# Nanobody design against a YcfA family protein from Dyadobacter

Target, the YcfA family protein (possibly a single domain of it): MTQIKKLLAWFHSKPKDLVWRELILILKFYGYEELPPGKTGGSRIKFADHEKRIISLHKPHPTPIVKSYVIDQIITTLKENGKIKND

Starting nanobody, numbered sequentially along the chain: QVQLQESGGGLVQAGGSLRLSCTASGRYFELLDVGWFRQAPGKDREFVAAINFLGTTTDNAGSVKGRFTISRDNAKNTVYLQMNSLKPEDTAVYYCAAGLSWRAVRRGRADYWGQGTQVTVSS

Backbone model:
């Protein structure tokens, strides 16, 4: 758990070099599960929490680096869904 | 960075039971999806069962449905495969596999693999 707390603190700093695998660890810590792909295909990957609230993301390509606006969107969603404190 | 070690294999008579354990060392095991696969001599490795990181979703191959139960205890960094009503056809080396993606684990493309444990079911 201490290792995940360090990862979470780093995530909140909006790092320039957060990679996809690290983002997946963060989402799973907050209880989001990867959903099966939809029939339409494409690069989007969807995650749902136990209340069926969705986070939909593009897997980064060609590098695994997650763009900072994506980090902002996820932080906002986590706050809205009560996973982290708003204040 | 995760190491998996299977245990609990052995020789058992048909109709008997065994419980396999997959114990992990390393980081973030409680966030990994875990599967069991098996490989008999001369055959391809096949899916047996999987459990998601929360323990809320499981899947079993049709050939073991109703006989095998997968479970996990994150406090012990361990996933179990309870194998009941064993048949000679269940004879194989059983592998534990773990990863961040449910689909990848289910399809045998997990990030981490154990060394395997032999299960032999005599008639």
């Amino acid at each position: 758990m201490t290792q995940i707390k360090k990862l979470l603190a780093w995530f909140h700093s909006k790092p320039k070099d957060l990679v996809w695998r690290e983002l997946i660890l963060i989402l799973k810590f907050y209880g989001y599960e990867e959903l099966p792909p939809g029939k339409t295909g494409g690069s989007r990957i969807k995650f749902a929490d136990h209340e069926k609230r969705i986070i939909s993301l593009h897997k980064p390509h060609p590098t695994p680096i997650v763009k900072s606006y994506v980090i902002d969107q996820i932080i906002t969603t986590l706050k809205e869904n009560g996973k982290i404190k708003n204040d | 960075q995760v190491q998996l070690q299977e245990s609990g294999g052995g020789l058992v008579q048909a109709g008997g039971s065994l419980r396999l354990s997959c114990t992990a060392s390393g980081r973030y095991f409680e966030l990994l999806d875990v599967g069991w696969f098996r490989q008999a001599p001369g055959k391809d490795r096949e899916f047996v069962a999987a459990i998601n990181f929360l323990g809320t979703t499981t899947d079993n191959a049709g050939s073991v449905k109703g006989r095998f139960t997968i479970s996990r205890d994150n406090a012990k960094n361990t996933v179990y495969l309870q194998m009941n009503s064993l048949k000679p056809e269940d004879t194989a080396v059983y592998y534990c596999a773990a990863g961040l993606s449910w689909r990848a684990v289910r399809r045998g493309r997990a990030d981490y693999w154990g060394q395997g444990t032999q299960v032999t079911v005599s008639s």

Nothing was tested in the lab, so all structures and effects on binding are a model's predictions.

## CDR1 and the target's N-terminal helix

The first variant made the change Tyr28Phe in the binder's CDR1. Tyr28 had rested against the target's Gln3, Ile4 and Leu25 and formed a hydrogen bond to the backbone of Gln3. The change was predicted to boost binding, and this became the best design so far. Phe28 kept those neighbours, reached target Leu7 as well, and bonded to Gln3 through its own backbone.

The pose also shifted. The binder's Glu30 and Leu31 came against target Ile4, and its Asp33 approached the like-charged target Glu33. Binder Leu31 lost a backbone hydrogen bond to target Lys28, while binder Asn52 and Phe53 left Glu33. A nonpolar ring may suit this mostly hydrophobic patch, but with so much moving, the gain could not be assigned to any one contact.

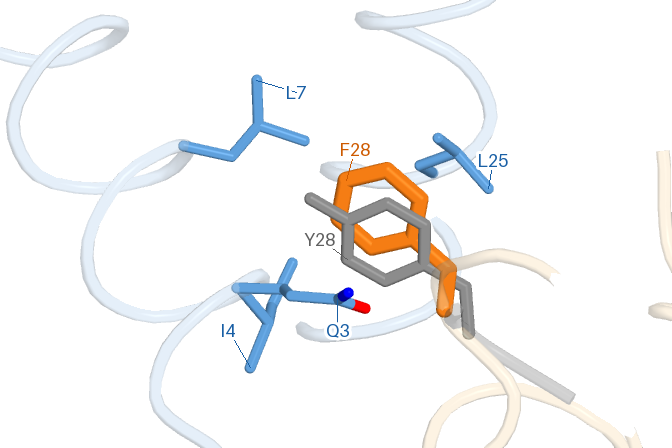
Tyr28Phe beside target Gln3, Ile4, Leu7 and Leu25, with the old side chain in gray, the new one in orange and target residues in blue. Here and below, any dashes link polar atoms that lie close in one sampled model; only those that persist from model to model count as bonds in the text.

## CDR2 beside the target's Lys28

Phe53Leu replaced a CDR2 ring that had lain against target Lys28. By the model, this variant was far less likely to bind. No reliable pose emerged, so its contacts were unknown. Leucine is hydrophobic too, but may have lacked the broad, flat face needed alongside the lysine's long side chain.

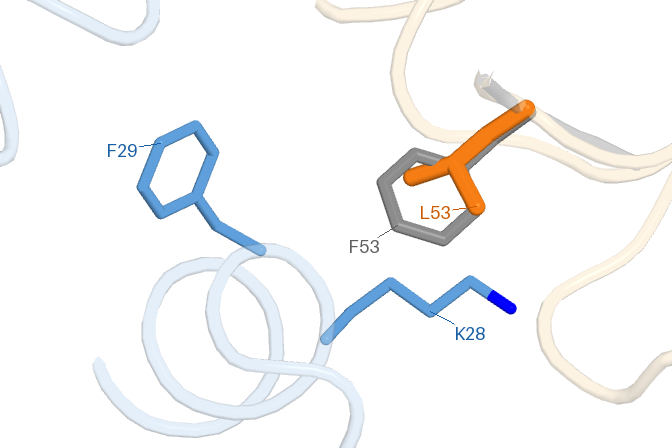
Phe53Leu laid onto the earlier design's pose, with target Lys28 and Phe29.

Phe53Tyr added a hydroxyl to the same ring beside target Lys28. The modelled interaction got much weaker, again without a dependable placement of the binder. Aromatic character alone was evidently not enough, and the site may have had no room or bonding partner for a polar tip.

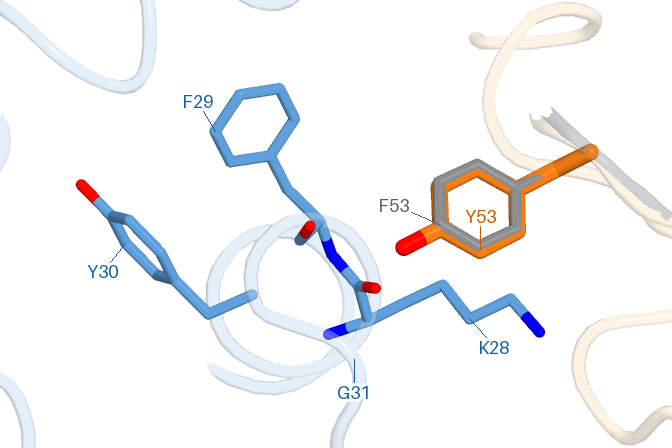
Phe53Tyr laid onto the earlier design's pose, with target Lys28, Phe29, Tyr30 and Gly31.

## CDR1 around the target's Gln3 and Ile4

Glu30Met removed a negative charge from a binder residue that touched target Ile4. It was predicted to diminish binding sharply, and the complex could not be modelled with confidence. The old contact did not explain this, since methionine would normally be a reasonable neighbour for isoleucine.

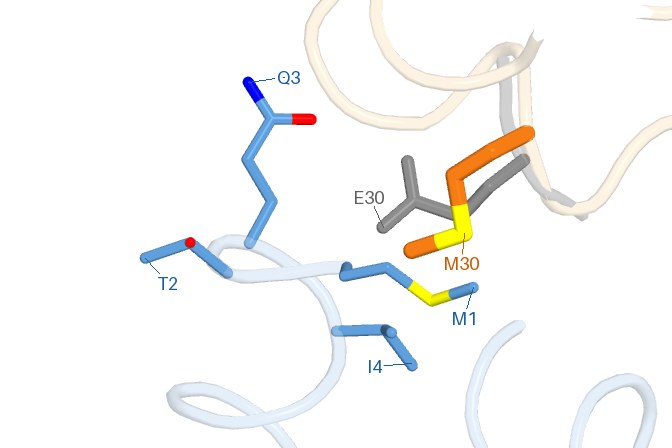
Glu30Met laid onto the earlier design's pose, with target Met1, Thr2, Gln3 and Ile4.

Phe28Met put a flexible chain in place of the binder ring that covered target Gln3, Ile4, Leu7 and Leu25. The modelled interaction became far weaker, and no trustworthy pose was found. Methionine probably filled this patch less firmly than a rigid ring.

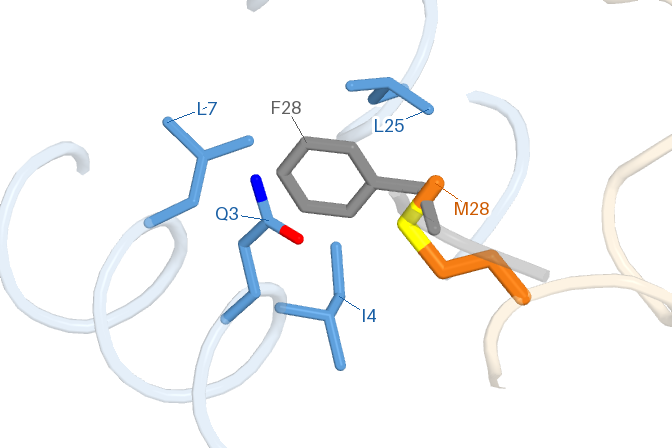
Phe28Met with target Gln3, Ile4, Leu7 and Leu25.

Phe28Thr exchanged that ring, over the same target residues, for a small polar side chain. This variant was much less likely to bind, by the model, and its position on the target was uncertain. Threonine was presumably too short to span the surface from Ile4 to Leu25.

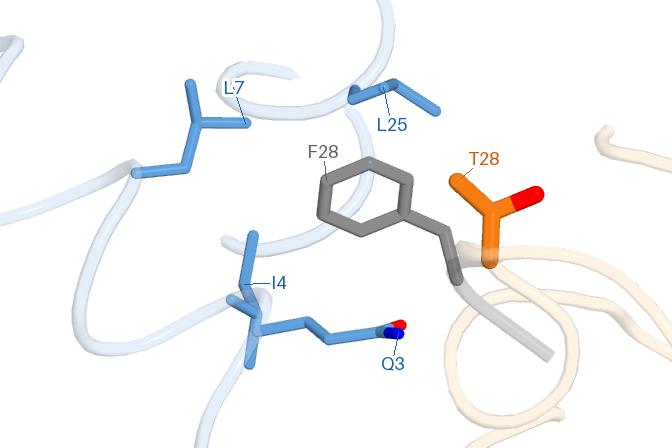
Phe28Thr laid onto the earlier design's pose, with target Gln3, Ile4, Leu7 and Leu25.

Arg27Lys swapped one positive residue for another where the binder leaned on target Gln3. Predicted binding stayed about the same, and Arg27 was retained. Lysine made the same contact, suggesting that either long side chain could serve.

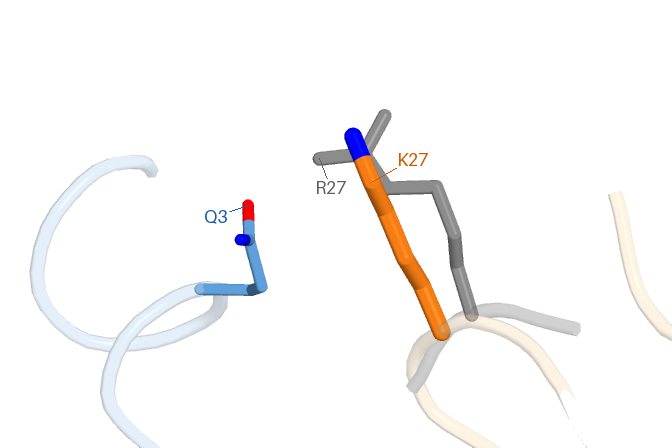
Arg27Lys with target Gln3.

## The binder's leucines around the target's Leu25

In CDR3, Leu100Ile altered a residue that sat against target Leu25 and Lys28 and hydrogen-bonded to Lys28 through its backbone. The change was predicted to diminish binding greatly and left no credible pose. The two residues are isomers, so shape was the likely issue. Isoleucine branches next to the backbone, which could disturb both the packing and that bond.

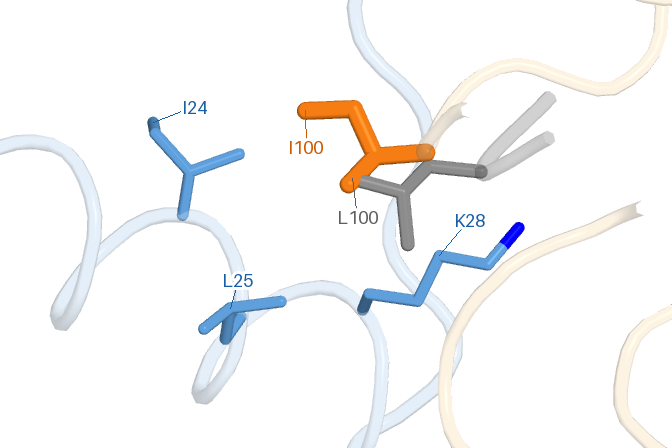
Leu100Ile with target Ile24, Leu25 and Lys28.

Leu31Gln introduced an amide in CDR1, where the leucine had nestled among target Ile4, Leu25, Lys28 and Phe29. The modelled interaction weakened greatly, and the binder could not be placed reliably. Burying a polar group among these largely nonpolar neighbours was probably costly.

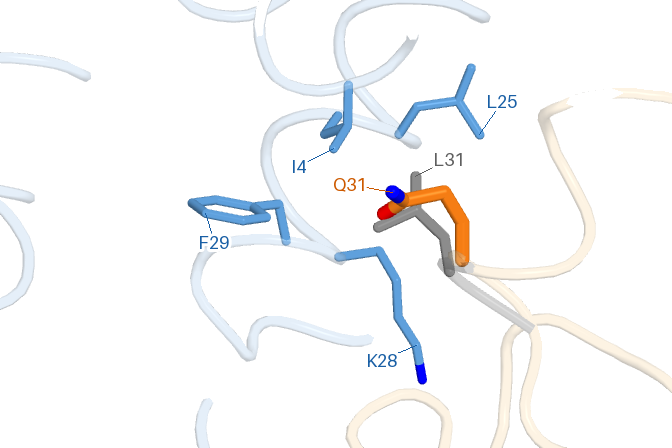
Leu31Gln laid onto the earlier design's pose, with target Ile4, Leu25, Lys28 and Phe29.

Leu31Ala cut the same side chain back to a methyl group within that cluster of target residues. By the model, binding became far less likely, once more with no settled pose. Together with the glutamine result, this suggested that the position needed bulk as well as nonpolar character.

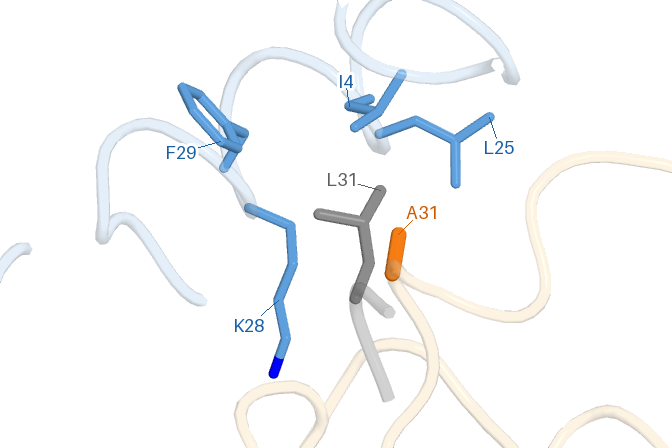
Leu31Ala with target Ile4, Leu25, Lys28 and Phe29.

## The target's loop from Glu33 to Pro37

Arg103Tyr changed a CDR3 residue that had touched target Pro37 in the starting design but had no consistent contact in the best design so far. The modelled interaction got stronger, and this variant, carrying both Phe28 and Tyr103, became the best design so far. Tyr103 lay along target Glu34, Leu35, Pro36 and Pro37. Aromatic rings often pack well against prolines, which may have anchored this edge of the interface.

The pose shifted, restoring binder Leu31's backbone bond to target Lys28, along with binder Asn52's hydrogen bond and Phe53's contact to target Glu33. In exchange, binder Phe28 lost its backbone bond to target Gln3, and binder Glu30 and Leu31 left target Ile4.

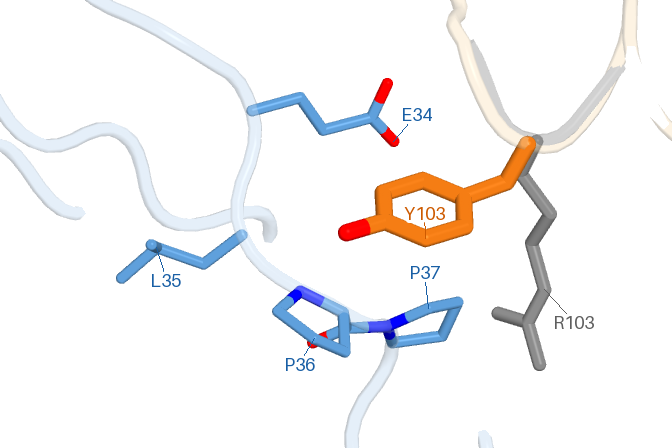
Arg103Tyr with target Glu34, Leu35, Pro36 and Pro37, the old binder laid onto the new pose.

Tyr103Asp replaced the ring on the target's Glu34 to Pro37 stretch with a short acid. This was predicted to diminish binding. Asp103 found no lasting contact, and the pose slid back, reversing the gains and losses that had come with tyrosine. Aspartate probably offered too little surface, and its charge was a poor match for a loop bearing glutamates.

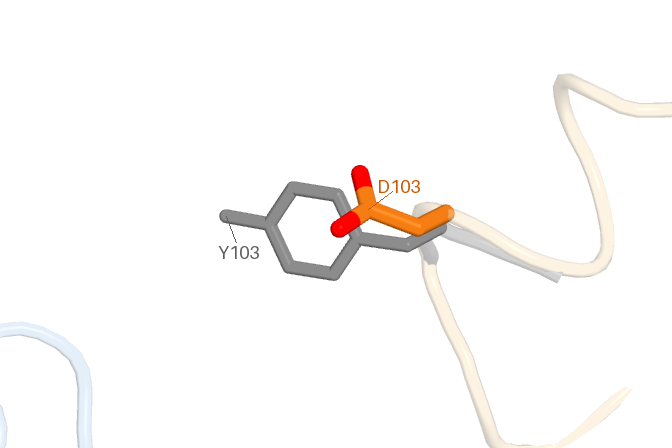
Tyr103Asp with the old binder laid onto the new pose and no target residue near enough to draw.

Asn52Tyr enlarged a CDR2 residue that had hydrogen-bonded to target Glu33. The variant was less likely to bind, by the model. Tyr52 only grazed target Lys28, Gly31 and Glu33. In the shifted pose, binder Phe53 and Leu54 left Glu33 and binder Leu31 lost its bond to Lys28, while CDR1 regained its earlier contacts with target Gln3 and Ile4. The compact amide seemed better suited to holding CDR2 against the glutamate.

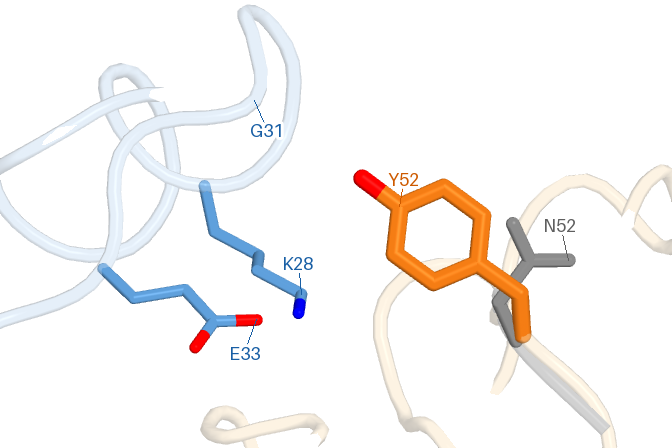
Asn52Tyr with target Lys28, Gly31 and Glu33, the old binder laid onto the new pose.

## CDR1 across the target's helices

Phe28Met was tried again, now with Tyr103 present and the binder's Phe28 still covering target Gln3, Ile4, Leu7 and Leu25. The modelled interaction got weaker, though less drastically than before. Methionine touched all the same residues, so any difference presumably lay in how snugly it packed. Tyr103 may have helped preserve the pose this time.

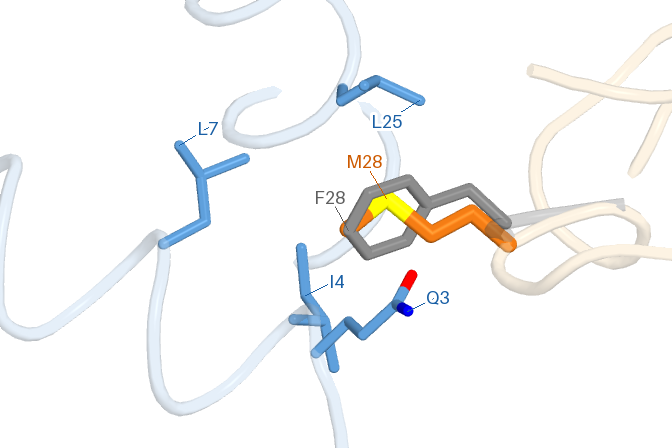
Phe28Met in the Tyr103 design, with target Gln3, Ile4, Leu7 and Leu25.

Asp33Asn neutralised the binder residue that formed a salt bridge with target Lys28. It was predicted to diminish binding severely, and no convincing pose remained. Because asparagine is nearly the same size and shape, the negative charge was probably what mattered.

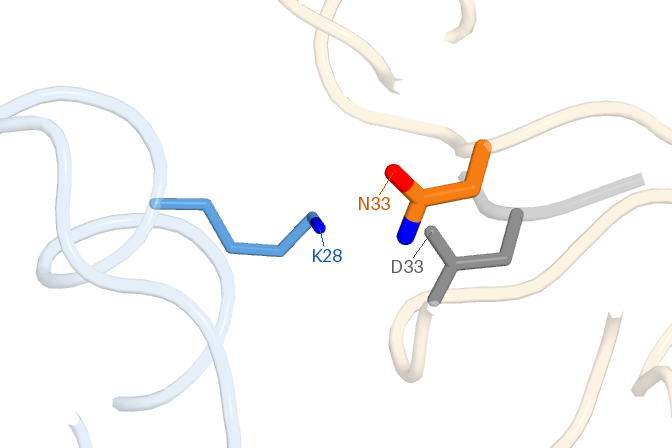
Asp33Asn with target Lys28.

Phe28Tyr returned the original hydroxyl to the binder ring lying on target Gln3, Ile4, Leu7 and Leu25. By the model, this variant was about as likely to bind, and Phe28 stayed. Tyrosine kept these contacts except Leu7. Phenylalanine's earlier advantage therefore seemed to depend on context, since either ring served once Tyr103 was present.

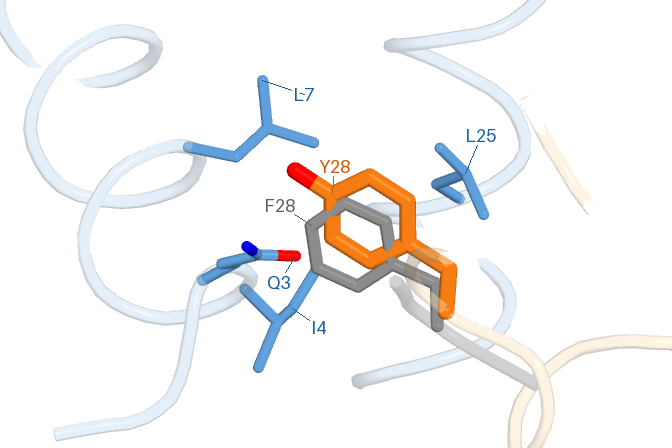
Phe28Tyr with target Gln3, Ile4, Leu7 and Leu25.

Leu31Gly removed the side chain of a binder residue that touched target Leu25, Lys28 and Phe29 and bonded to Lys28 through its backbone. The modelled interaction became much weaker. Gly31 kept the backbone bond but none of the packing. Binder Phe28 left target Ile4 and gained a backbone bond to Gln3, binder Phe53 traded target Glu33 for Phe29, and binder Asn52 lost its bond to Glu33. As with alanine, missing hydrophobic bulk was the likely cause, perhaps compounded by a more flexible loop.

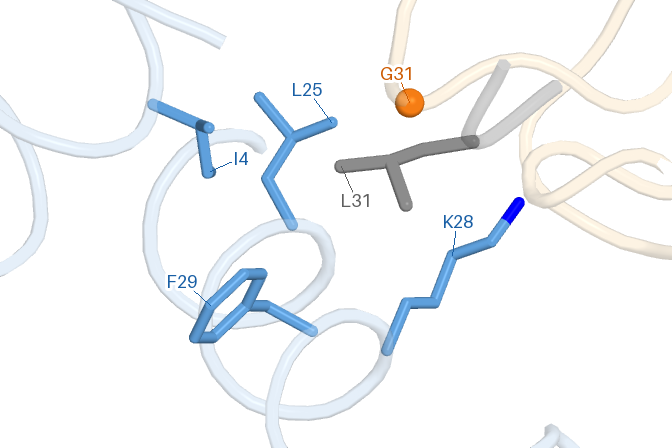
Leu31Gly with target Ile4, Leu25, Lys28 and Phe29.

## CDR3 near the target's Arg21 and proline pair

Tyr112Arg changed a binder residue that had hydrogen-bonded to target Arg21. The modelled interaction was essentially unchanged, and Tyr112 was kept. Arg112 made no persistent contact with the target, so that hydrogen bond appeared to contribute little.

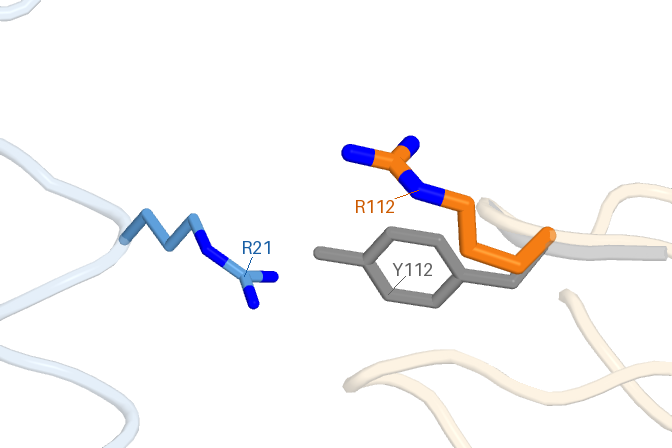
Tyr112Arg with target Arg21.

Tyr103Ile put a branched aliphatic residue in place of the binder ring lying along target Glu34, Leu35, Pro36 and Pro37. The change was predicted to diminish binding greatly. Ile103 did not stay in touch with the target, and binder Leu54 lost contact with target Glu33. Hydrophobicity alone was apparently insufficient without the ring's reach and flat face, although the contacts did not explain why isoleucine fared worse than aspartate.

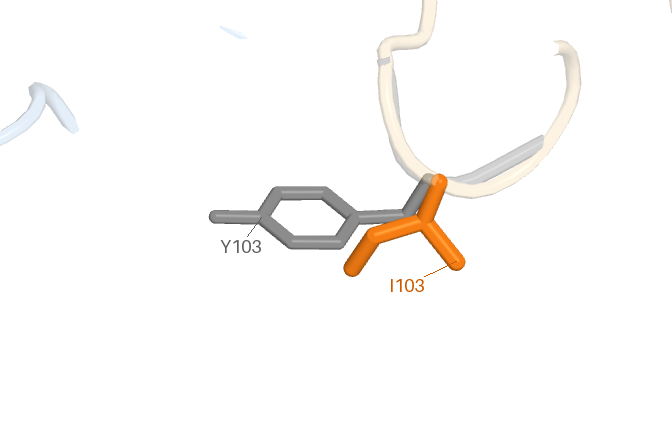
Tyr103Ile with the old binder laid onto the new pose and no target residue near enough to draw.

## The whole complex

The best design overall carried Tyr28Phe and Arg103Tyr. Its interface was modelled with confidence, and it was far more likely to bind than the starting nanobody, by the model.

Final sequence: QVQLQESGGGLVQAGGSLRLSCTASGRFFELLDVGWFRQAPGKDREFVAAINFLGTTTDNAGSVKGRFTISRDNAKNTVYLQMNSLKPEDTAVYYCAAGLSWYAVRRGRADYWGQGTQVTVSS

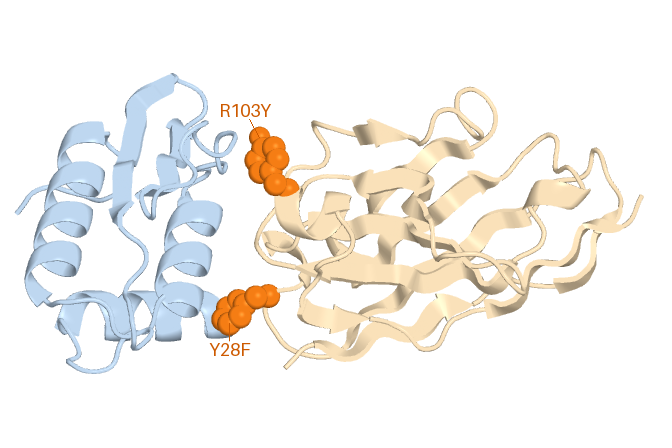
The final complex, with the target in pale blue, the binder in pale orange and the side chains that differ from the start as orange spheres.

## What this target wants from a binder

On the target's helices, the predictions favored closely fitted hydrophobic side chains. Binder position 28 needed an aromatic ring over target Ile4 and Leu25, with Phe and Tyr comparable once Tyr103 was present. Leucine was favored at binder positions 31 and 100, both against target Leu25 and Lys28. That lysine was central, receiving a salt bridge from binder Asp33, backbone hydrogen bonds from both leucines and packing from binder Phe53.

On the target's loop, the predictions favored a small hydrogen-bonding residue, binder Asn52, facing Glu33, and binder Tyr103 lying along Glu34 to Pro37. Binder Ser101 also bonded to target Glu34, and binder Asp111 paired with target Arg21, but neither was varied. Binder positions 27 and 112 each tolerated the one change tried.

In the binder, the predictions argued against losing the ring at 28 or 103, shrinking Leu31 or making it polar, neutralising Asp33, enlarging Asn52 to tyrosine and replacing Glu30 with methionine. Even conservative changes, such as Leu100Ile or Phe53 to leucine or tyrosine, carried large predicted costs, so exact shape appeared to matter as much as chemical class.